Engineer: The target is an intracellular proteinase inhibitor from Halobacterium.

Target sequence: MLDASVTASVVDGDLELAFTVRNTGDEPVECSFRDGQRVDAVAERDDDSERDADEVWRYGDGRLFSMALGTETIPTGGEATFDATWHDPDPGEYRVRVWLAATDADASAETRVSVA

Starting nanobody: QVQLVESGGGLVQAGGSLRLSCAASGRTFSNFNMAWFRQAPGKEREFVAAVFGSNMRVYADSVKGRFTISRDNAKNTVFLQMNSLKPEDTAVYYCAAADEDSFTSRRYEFEYWGQGTQVTVSS

Predicted structure:
């Protein structure tokens, strides 16, 4: 069983995300990946619009990933961590979602952040 | 041919910190998954932490929240920052590396190993 959390903070004008996936079960968890990408993330403006908000930032956009299939194991009671940076975001209120890009395991988290 | 050399070990009091380094040579460092293992006297070598690709870091239960693995591809170096050290962290710490392709071939063992650096935590 995987549990996940994300924190967001503004450091030197950049939005820093720390995403943690914890194996709370009693066996190791293998995660399979179609390529070198391990996580993805989106940011959307956090308003009361009933329409789908367009994403204003996507972690995976413009990044190069290995084409190799991957398998990574999170040991029993262990954890995996991932860092991501959104450089120089416009001021605003945002909802940020981060998820493990695994094909056979589910781990995601969401947080709200204010950029001044 | 990949060579790994650990440094930064030593004697430290419980509650203290150490930073281990592992310098890699011989090939492009960014193509390897890197890990730290440790072996205490009379015990089997155990997994401590790994960095897979450039962004995924995995920790054993016994060290999560206290140890941080990181890598600097420009310097071909992987680090282990060890905080809040306990006497049970006393061990020889080994740097290990595996080709990224080894993970996709259903192998979970590291191909290259350093000679180790001693960490001793006194109570």
């Amino acid at each position: 069983m995987l549990d996940a959390s994300v924190t967001a903070s503004v450091v030197d004008g950049d939005l820093e995300l720390a995403f943690t996936v914890r194996n709370t079960g009693d066996e190791p968890v293998e995660c399979s990946f179609r390529d070198g990408q391990r996580v993805d993330a989106v940011a959307e403006r956090d308003d009361d619009s009933e329409r789908d908000a367009d994403e204003v930032w996507r972690y995976g956009d413009g990044r190069l990933f290995s084409m190799a299939l991957g398998t990574e194991t999170i040991p029993t009671g262990g954890e995996a961590t991932f860092d991501a940076t959104w450089h120089d975001p416009d001021p605003g209120e945002y909802r940020v979602r981060v998820w493990l890009a695994a094909t056979d395991a589910d781990a995601s988290a969401e947080t709200r952040v204010s950029v001044a | 041919q990949v060579q790994l050399v650990e440094s930064g070990g030593g004697l430290v009091q419980a509650g203290g910190s150490l930073r281990l380094s592992c310098a890699a040579s011989g090939r492009t460092f960014s193509n390897f998954n890197m890990a730290w293992f440790r072996q205490a006297p009379g015990k089997e070598r155990e997994f401590v932490a790994a960095v897979f690709g450039s962004n995924m870091r995995v920790y054993a239960d016994s060290v999560k929240g206290r140890f941080t693995i990181s890598r600097d591809n420009a310097k071909n170096t992987v680090f282990l920052q060890m905080n809040s050290l306990k006497p049970e962290d006393t061990a020889v710490y080994y740097c290990a590396a595996a080709d990224e392709d080894s993970f996709t071939s259903r192998r979970y063992e590291f191909e290259y190993w350093g000679q180790g650096t001693q960490v001793t935590v006194s109570s």

Analyst: All structures and binding outcomes here are computed predictions, not laboratory measurements.

Engineer: Numbering each chain sequentially, what does the nanobody mutant Y59D/E100L/F103Y do to affinity?

Analyst: Predicted affinity drops sharply, and no reliable pose emerges. Y59 in CDR2 pairs backbones with target E79 and packs against it, so aspartate may be repelled there. The CDR3 residues E100 and F103 have little or no target contact, but any of the mutations could be responsible.

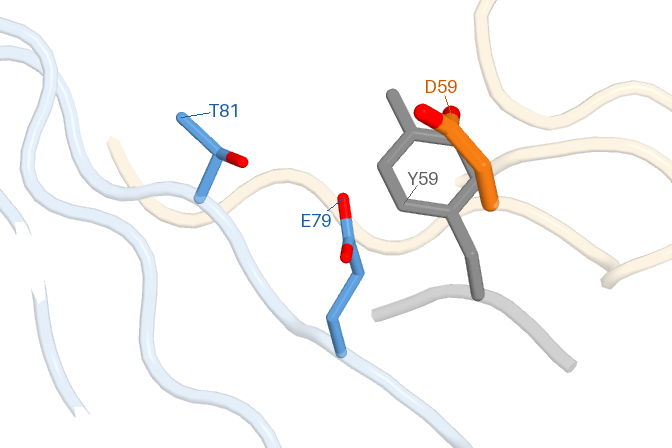
Y59D near target E79 and T81, with the old side chain gray, the new one orange and target residues blue. Each close-up shows one of several predicted models, with close polar atoms joined by dashes; a bond that most other predictions lack is treated as absent in the text.

Engineer: Does V58I cost us any binding?

Analyst: No, predicted binding improves greatly, making this the current lead. Both side chains at this CDR2 position rest on target P75 and A80, and isoleucine's extra carbon probably fills that nonpolar patch better. Binder S54 also gains contact with target R38, while M56 leaves target E72.

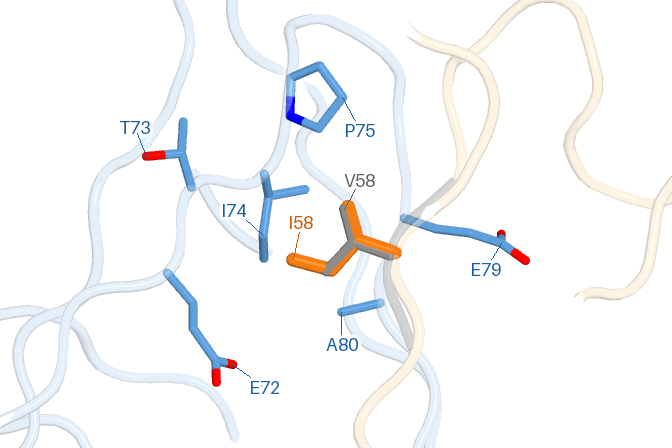
V58I beside target P75 and A80.

Engineer: How does G53T/M56T affect the favourability of binding?

Analyst: It rises in the prediction, and we keep both CDR2 mutations. M56 lies against target R38, A80 and F82. Threonine retains F82 and hydrogen-bonds to target E72, while binder S54 and N55 gain bonds to target E72 and D83. Position 53 makes no steady contact either way, though it could influence loop shape.

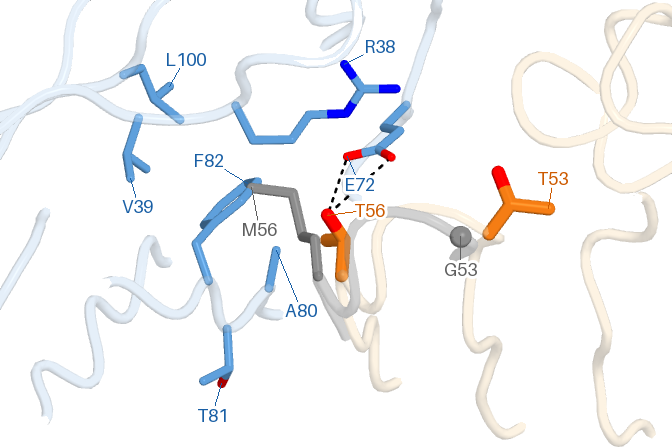
G53T/M56T with target R38, E72, A80 and F82.

Engineer: Evaluate the effect of S54E on affinity.

Analyst: Computed affinity falls steeply, with no dependable pose. In the current lead, S54 touches target R38 and hydrogen-bonds to target E72. Glutamate plausibly replaces that bond with repulsion.

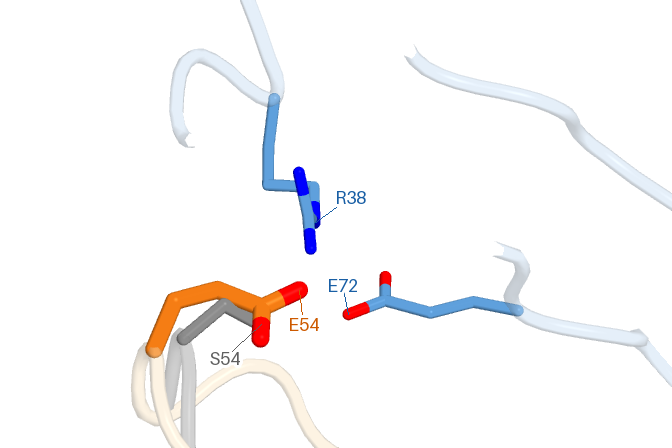
S54E overlaid on the earlier pose, near target R38 and E72.

Engineer: Do we give up binding with F52T/A98L/S105Y?

Analyst: No, the model predicts a gain, and this becomes the current lead. In CDR2, F52 only packs against target E72, whereas threonine also hydrogen-bonds to it. In CDR3, Y105 reaches target P28, T73 and P75, which serine does not, and binder S102 and F103 form bonds to target T71. Position 98 stays out of contact, and the credit cannot be divided. Binder S54 also switches its hydrogen bond from target E72 to R38.

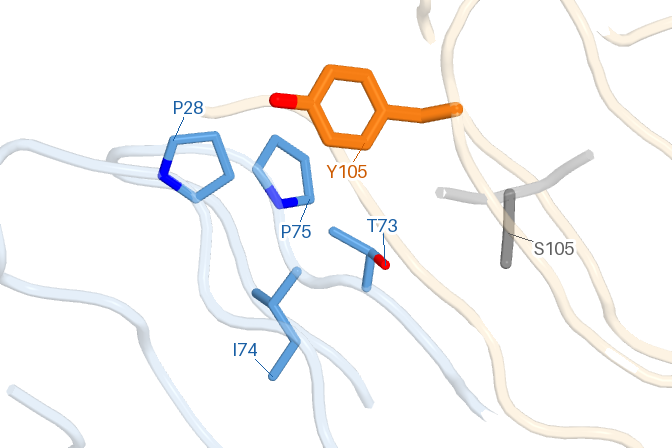
S105Y with target P28, T73 and P75, the old binder overlaid on the new pose.

Engineer: How favourable is binding with S54E on this background?

Analyst: It is predicted to be about unchanged, so the lead stands. Glutamate gives up serine's hydrogen bond to target R38 but packs against R38 and G36, while binder F103 loses a backbone bond to target T73. It is probably tolerated now because T52, rather than position 54, bonds to target E72.

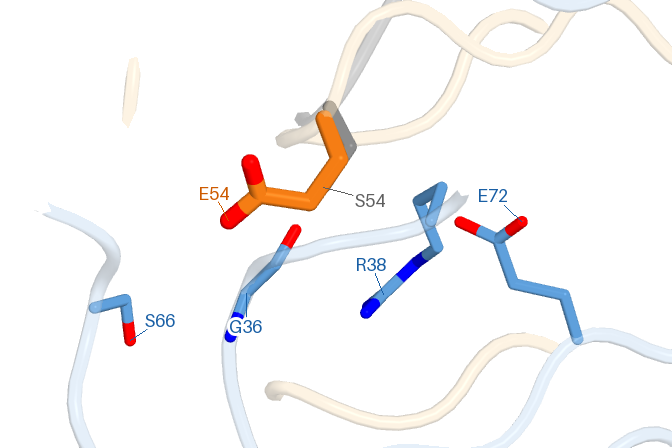
S54E near target G36, R38 and E72.

Engineer: What happens to affinity with N33I/S102D/Y108D?

Analyst: Modelled affinity decreases, so we keep the lead. S102 hydrogen-bonds to target T71, but aspartate makes no steady contact in this mutant, and neighbouring F103 loses its backbone bond to that threonine. Positions 33 in CDR1 and 108 in CDR3 have no steady target contact before or after, yet either could be disturbing the loop.

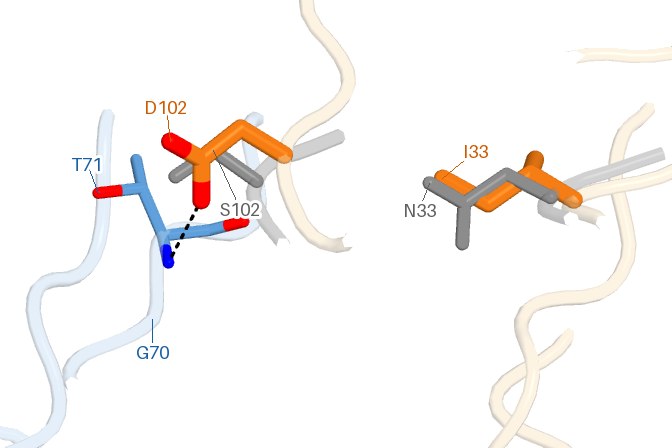
N33I/S102D with target G70 and T71.

Engineer: Is there a binding penalty for S54T/Y59E/Y105S?

Analyst: Yes, a large predicted one, with no trustworthy pose. Serine removes the ring covering target P28, T73 and P75, glutamate puts an acid beside target E79, and threonine adds a branch next to target R38. Any of these could contribute.

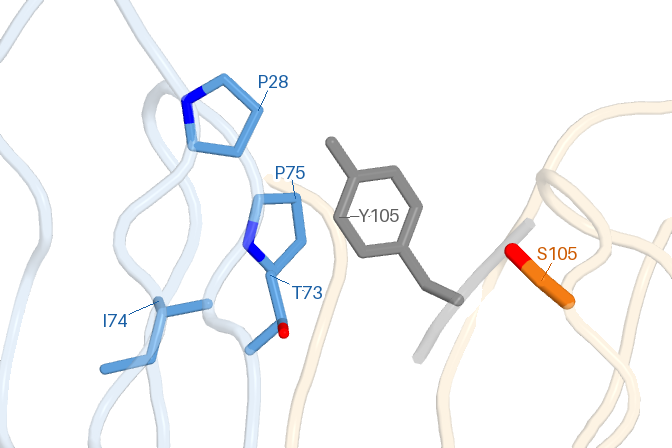
Y105S overlaid on the earlier pose, near target P28, T73 and P75.

Engineer: How does binding favourability respond to S54E/I58R/F103L?

Analyst: It plunges in the model, and the pose becomes uncertain. S54E alone is tolerated on this lead, which points toward the other mutations. Arginine brings charge to the nonpolar patch at target P75 and A80. Leucine replaces F103, which packs against target E72 and pairs backbones with target T71 and T73.

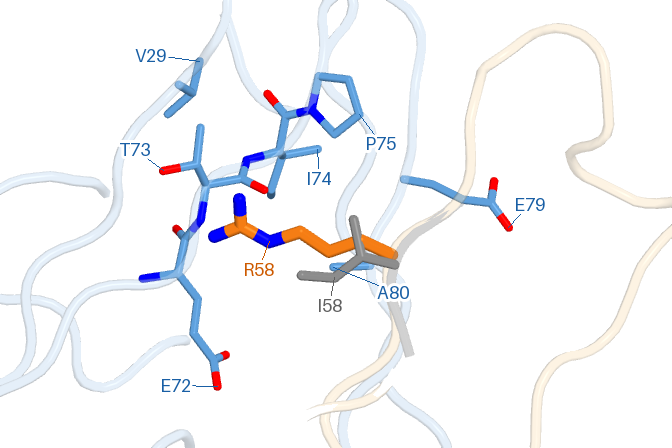
I58R overlaid on the earlier pose, near target P75 and A80.

Engineer: Evaluate N55S for its effect on affinity.

Analyst: No clear change is predicted, and the lead keeps N55. Serine loses the hydrogen bond to target D83 and only grazes target T81, while binder S102 gains packing against target T71. The D83 bond from this CDR2 position seems dispensable.

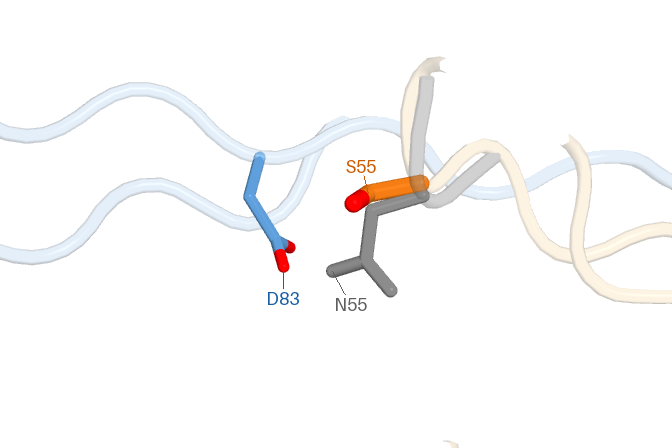
N55S beside target D83.

Engineer: Does T56E/S102A cost us anything?

Analyst: Yes, predicted binding suffers badly, and no pose is convincing. T56 hydrogen-bonds to target E72 and packs against target F82, an awkward setting for another acid. Alanine also removes the hydroxyl with which S102 can bond to target T71, so the causes are entangled.

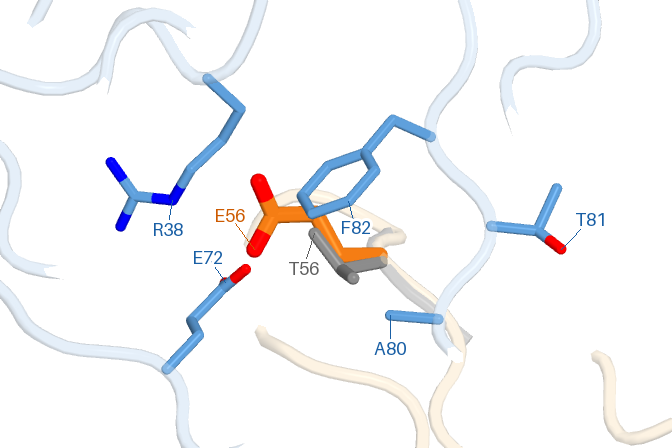
T56E overlaid on the earlier pose, near target E72 and F82.

Engineer: And the favourability of binding with S54E/S102D/R107E?

Analyst: It is predicted to go up, and the mutant takes over as the current lead. E54 again trades serine's hydrogen bond for packing against target G36 and R38. This time D102 keeps the bonds to target T71 and packs against it too, so aspartate's fit evidently depends on context. Position 107 in CDR3 has no steady contact either way, and the contacts do not single out a cause.

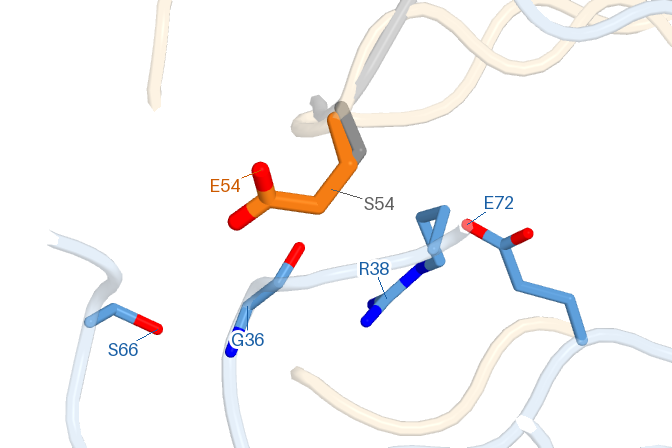
S54E with target G36, R38, S66 and E72.

Engineer: What is the effect of R57L on affinity?

Analyst: Expected affinity collapses, leaving no credible pose. R57 in CDR2 pairs backbones with target T81, packs against it and forms a salt bridge with target D83. Leucine could keep the backbone bond but has no charge, so losing the salt bridge is the likely cause.

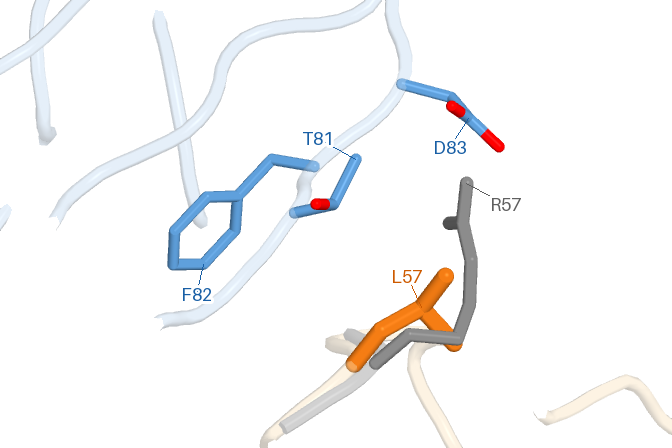
R57L overlaid on the earlier pose, near target T81 and D83.

Engineer: Would E54P/N55I/D102E cost us binding?

Analyst: Yes, a great deal in the prediction. Proline loses target G36 and R38, and the longer E102 loses target T71. I55 swaps asparagine's hydrogen bond for backbone pairing and packing with target D83. Binder T56 and F103 also lose bonds to target E72 and T73, suggesting that both loops are unsettled.

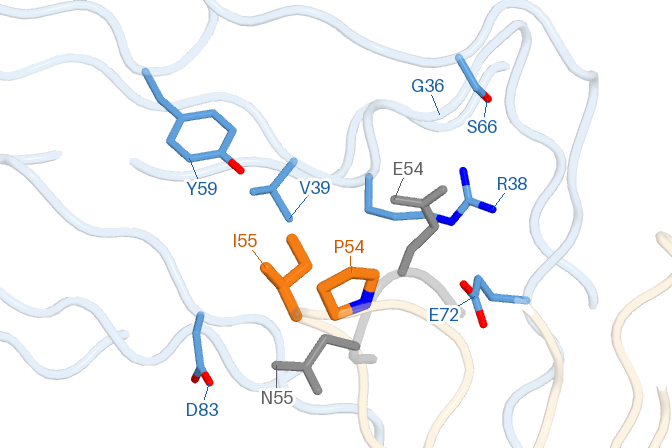
E54P/N55I with target G36, R38, E72 and D83.

Engineer: Which way does T56E/T104N move binding favourability?

Analyst: Far down, by the model, with no reliable pose. T104 in CDR3 only brushes target T73, whereas T56 bonds to target E72. Both mutants carrying T56E fare badly, consistent with repulsion between the glutamates, though neither isolates it.

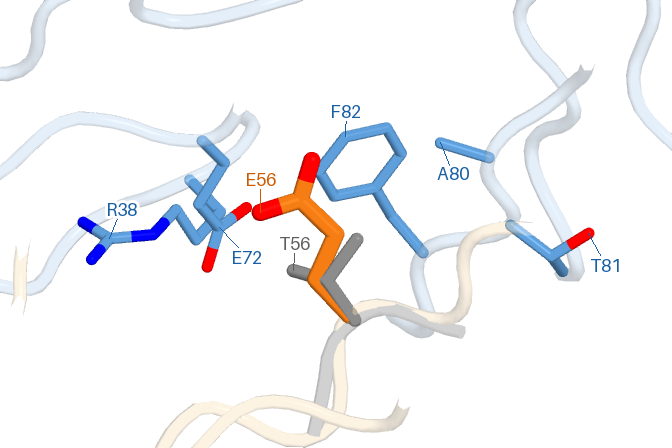
T56E overlaid on the earlier pose, with target R38, E72 and F82.

Engineer: Evaluate affinity for N33I/E54D/D101N.

Analyst: Predicted affinity is much lower, and the pose is unresolved. The shorter aspartate may not reach target G36 and R38 as E54 does. D101 in CDR3 only skims target A68 through T71, and N33 makes no steady contact, so the contacts explain little. N33I appears in both this and an earlier weaker mutant, but never alone.

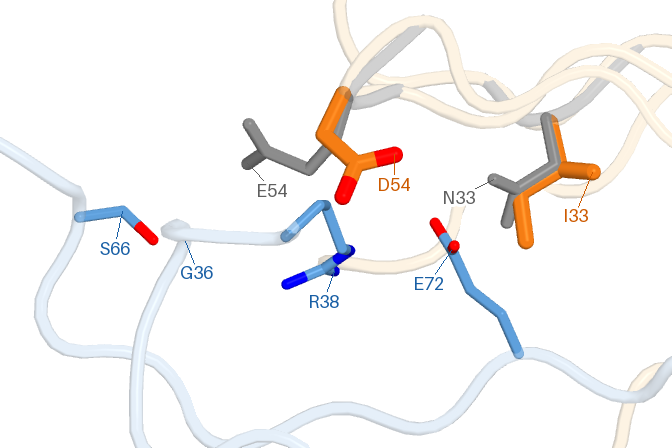
N33I/E54D overlaid on the earlier pose, near target G36 and R38.

Engineer: Which design is best overall?

Analyst: The current lead, F52T/G53T/S54E/M56T/V58I/A98L/S102D/S105Y/R107E, which has a confidently modelled interface and far better predicted binding than the start.

Its sequence: QVQLVESGGGLVQAGGSLRLSCAASGRTFSNFNMAWFRQAPGKEREFVAAVTTENTRIYADSVKGRFTISRDNAKNTVFLQMNSLKPEDTAVYYCAALDEDDFTYREYEFEYWGQGTQVTVSS

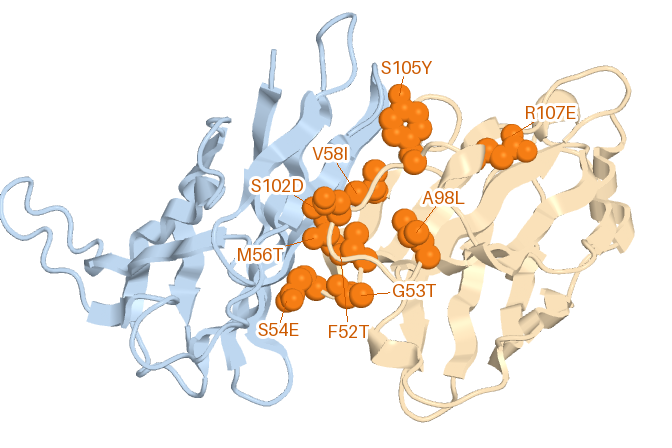
The whole complex, with the target pale blue, the binder pale orange and side chains that differ from the start as orange spheres.

Engineer: What does this target want from a binder?

Analyst: The predictions favour two loops pairing backbones with its strands: binder R57 and Y59 with target T81 and E79, and binder F103 with target T71 and T73. Framework F47, D61 and K64 add contacts around target P75 to E79.

The clearest side-chain preferences are isoleucine at 58 for target P75 and A80, and arginine at 57 for target D83. Combined mutations also support small hydroxyl residues at 52 and 56 for target E72, tyrosine at 105 over the target prolines, and serine or aspartate at 102 for target T71. Position 55 accepts asparagine or serine, while glutamate at 54 suits only some backgrounds.

The predictions argue against removing the charge at 57. More tentatively, they disfavour acids at 56 or 59, charge at 58, proline at 54 and glutamate at 102.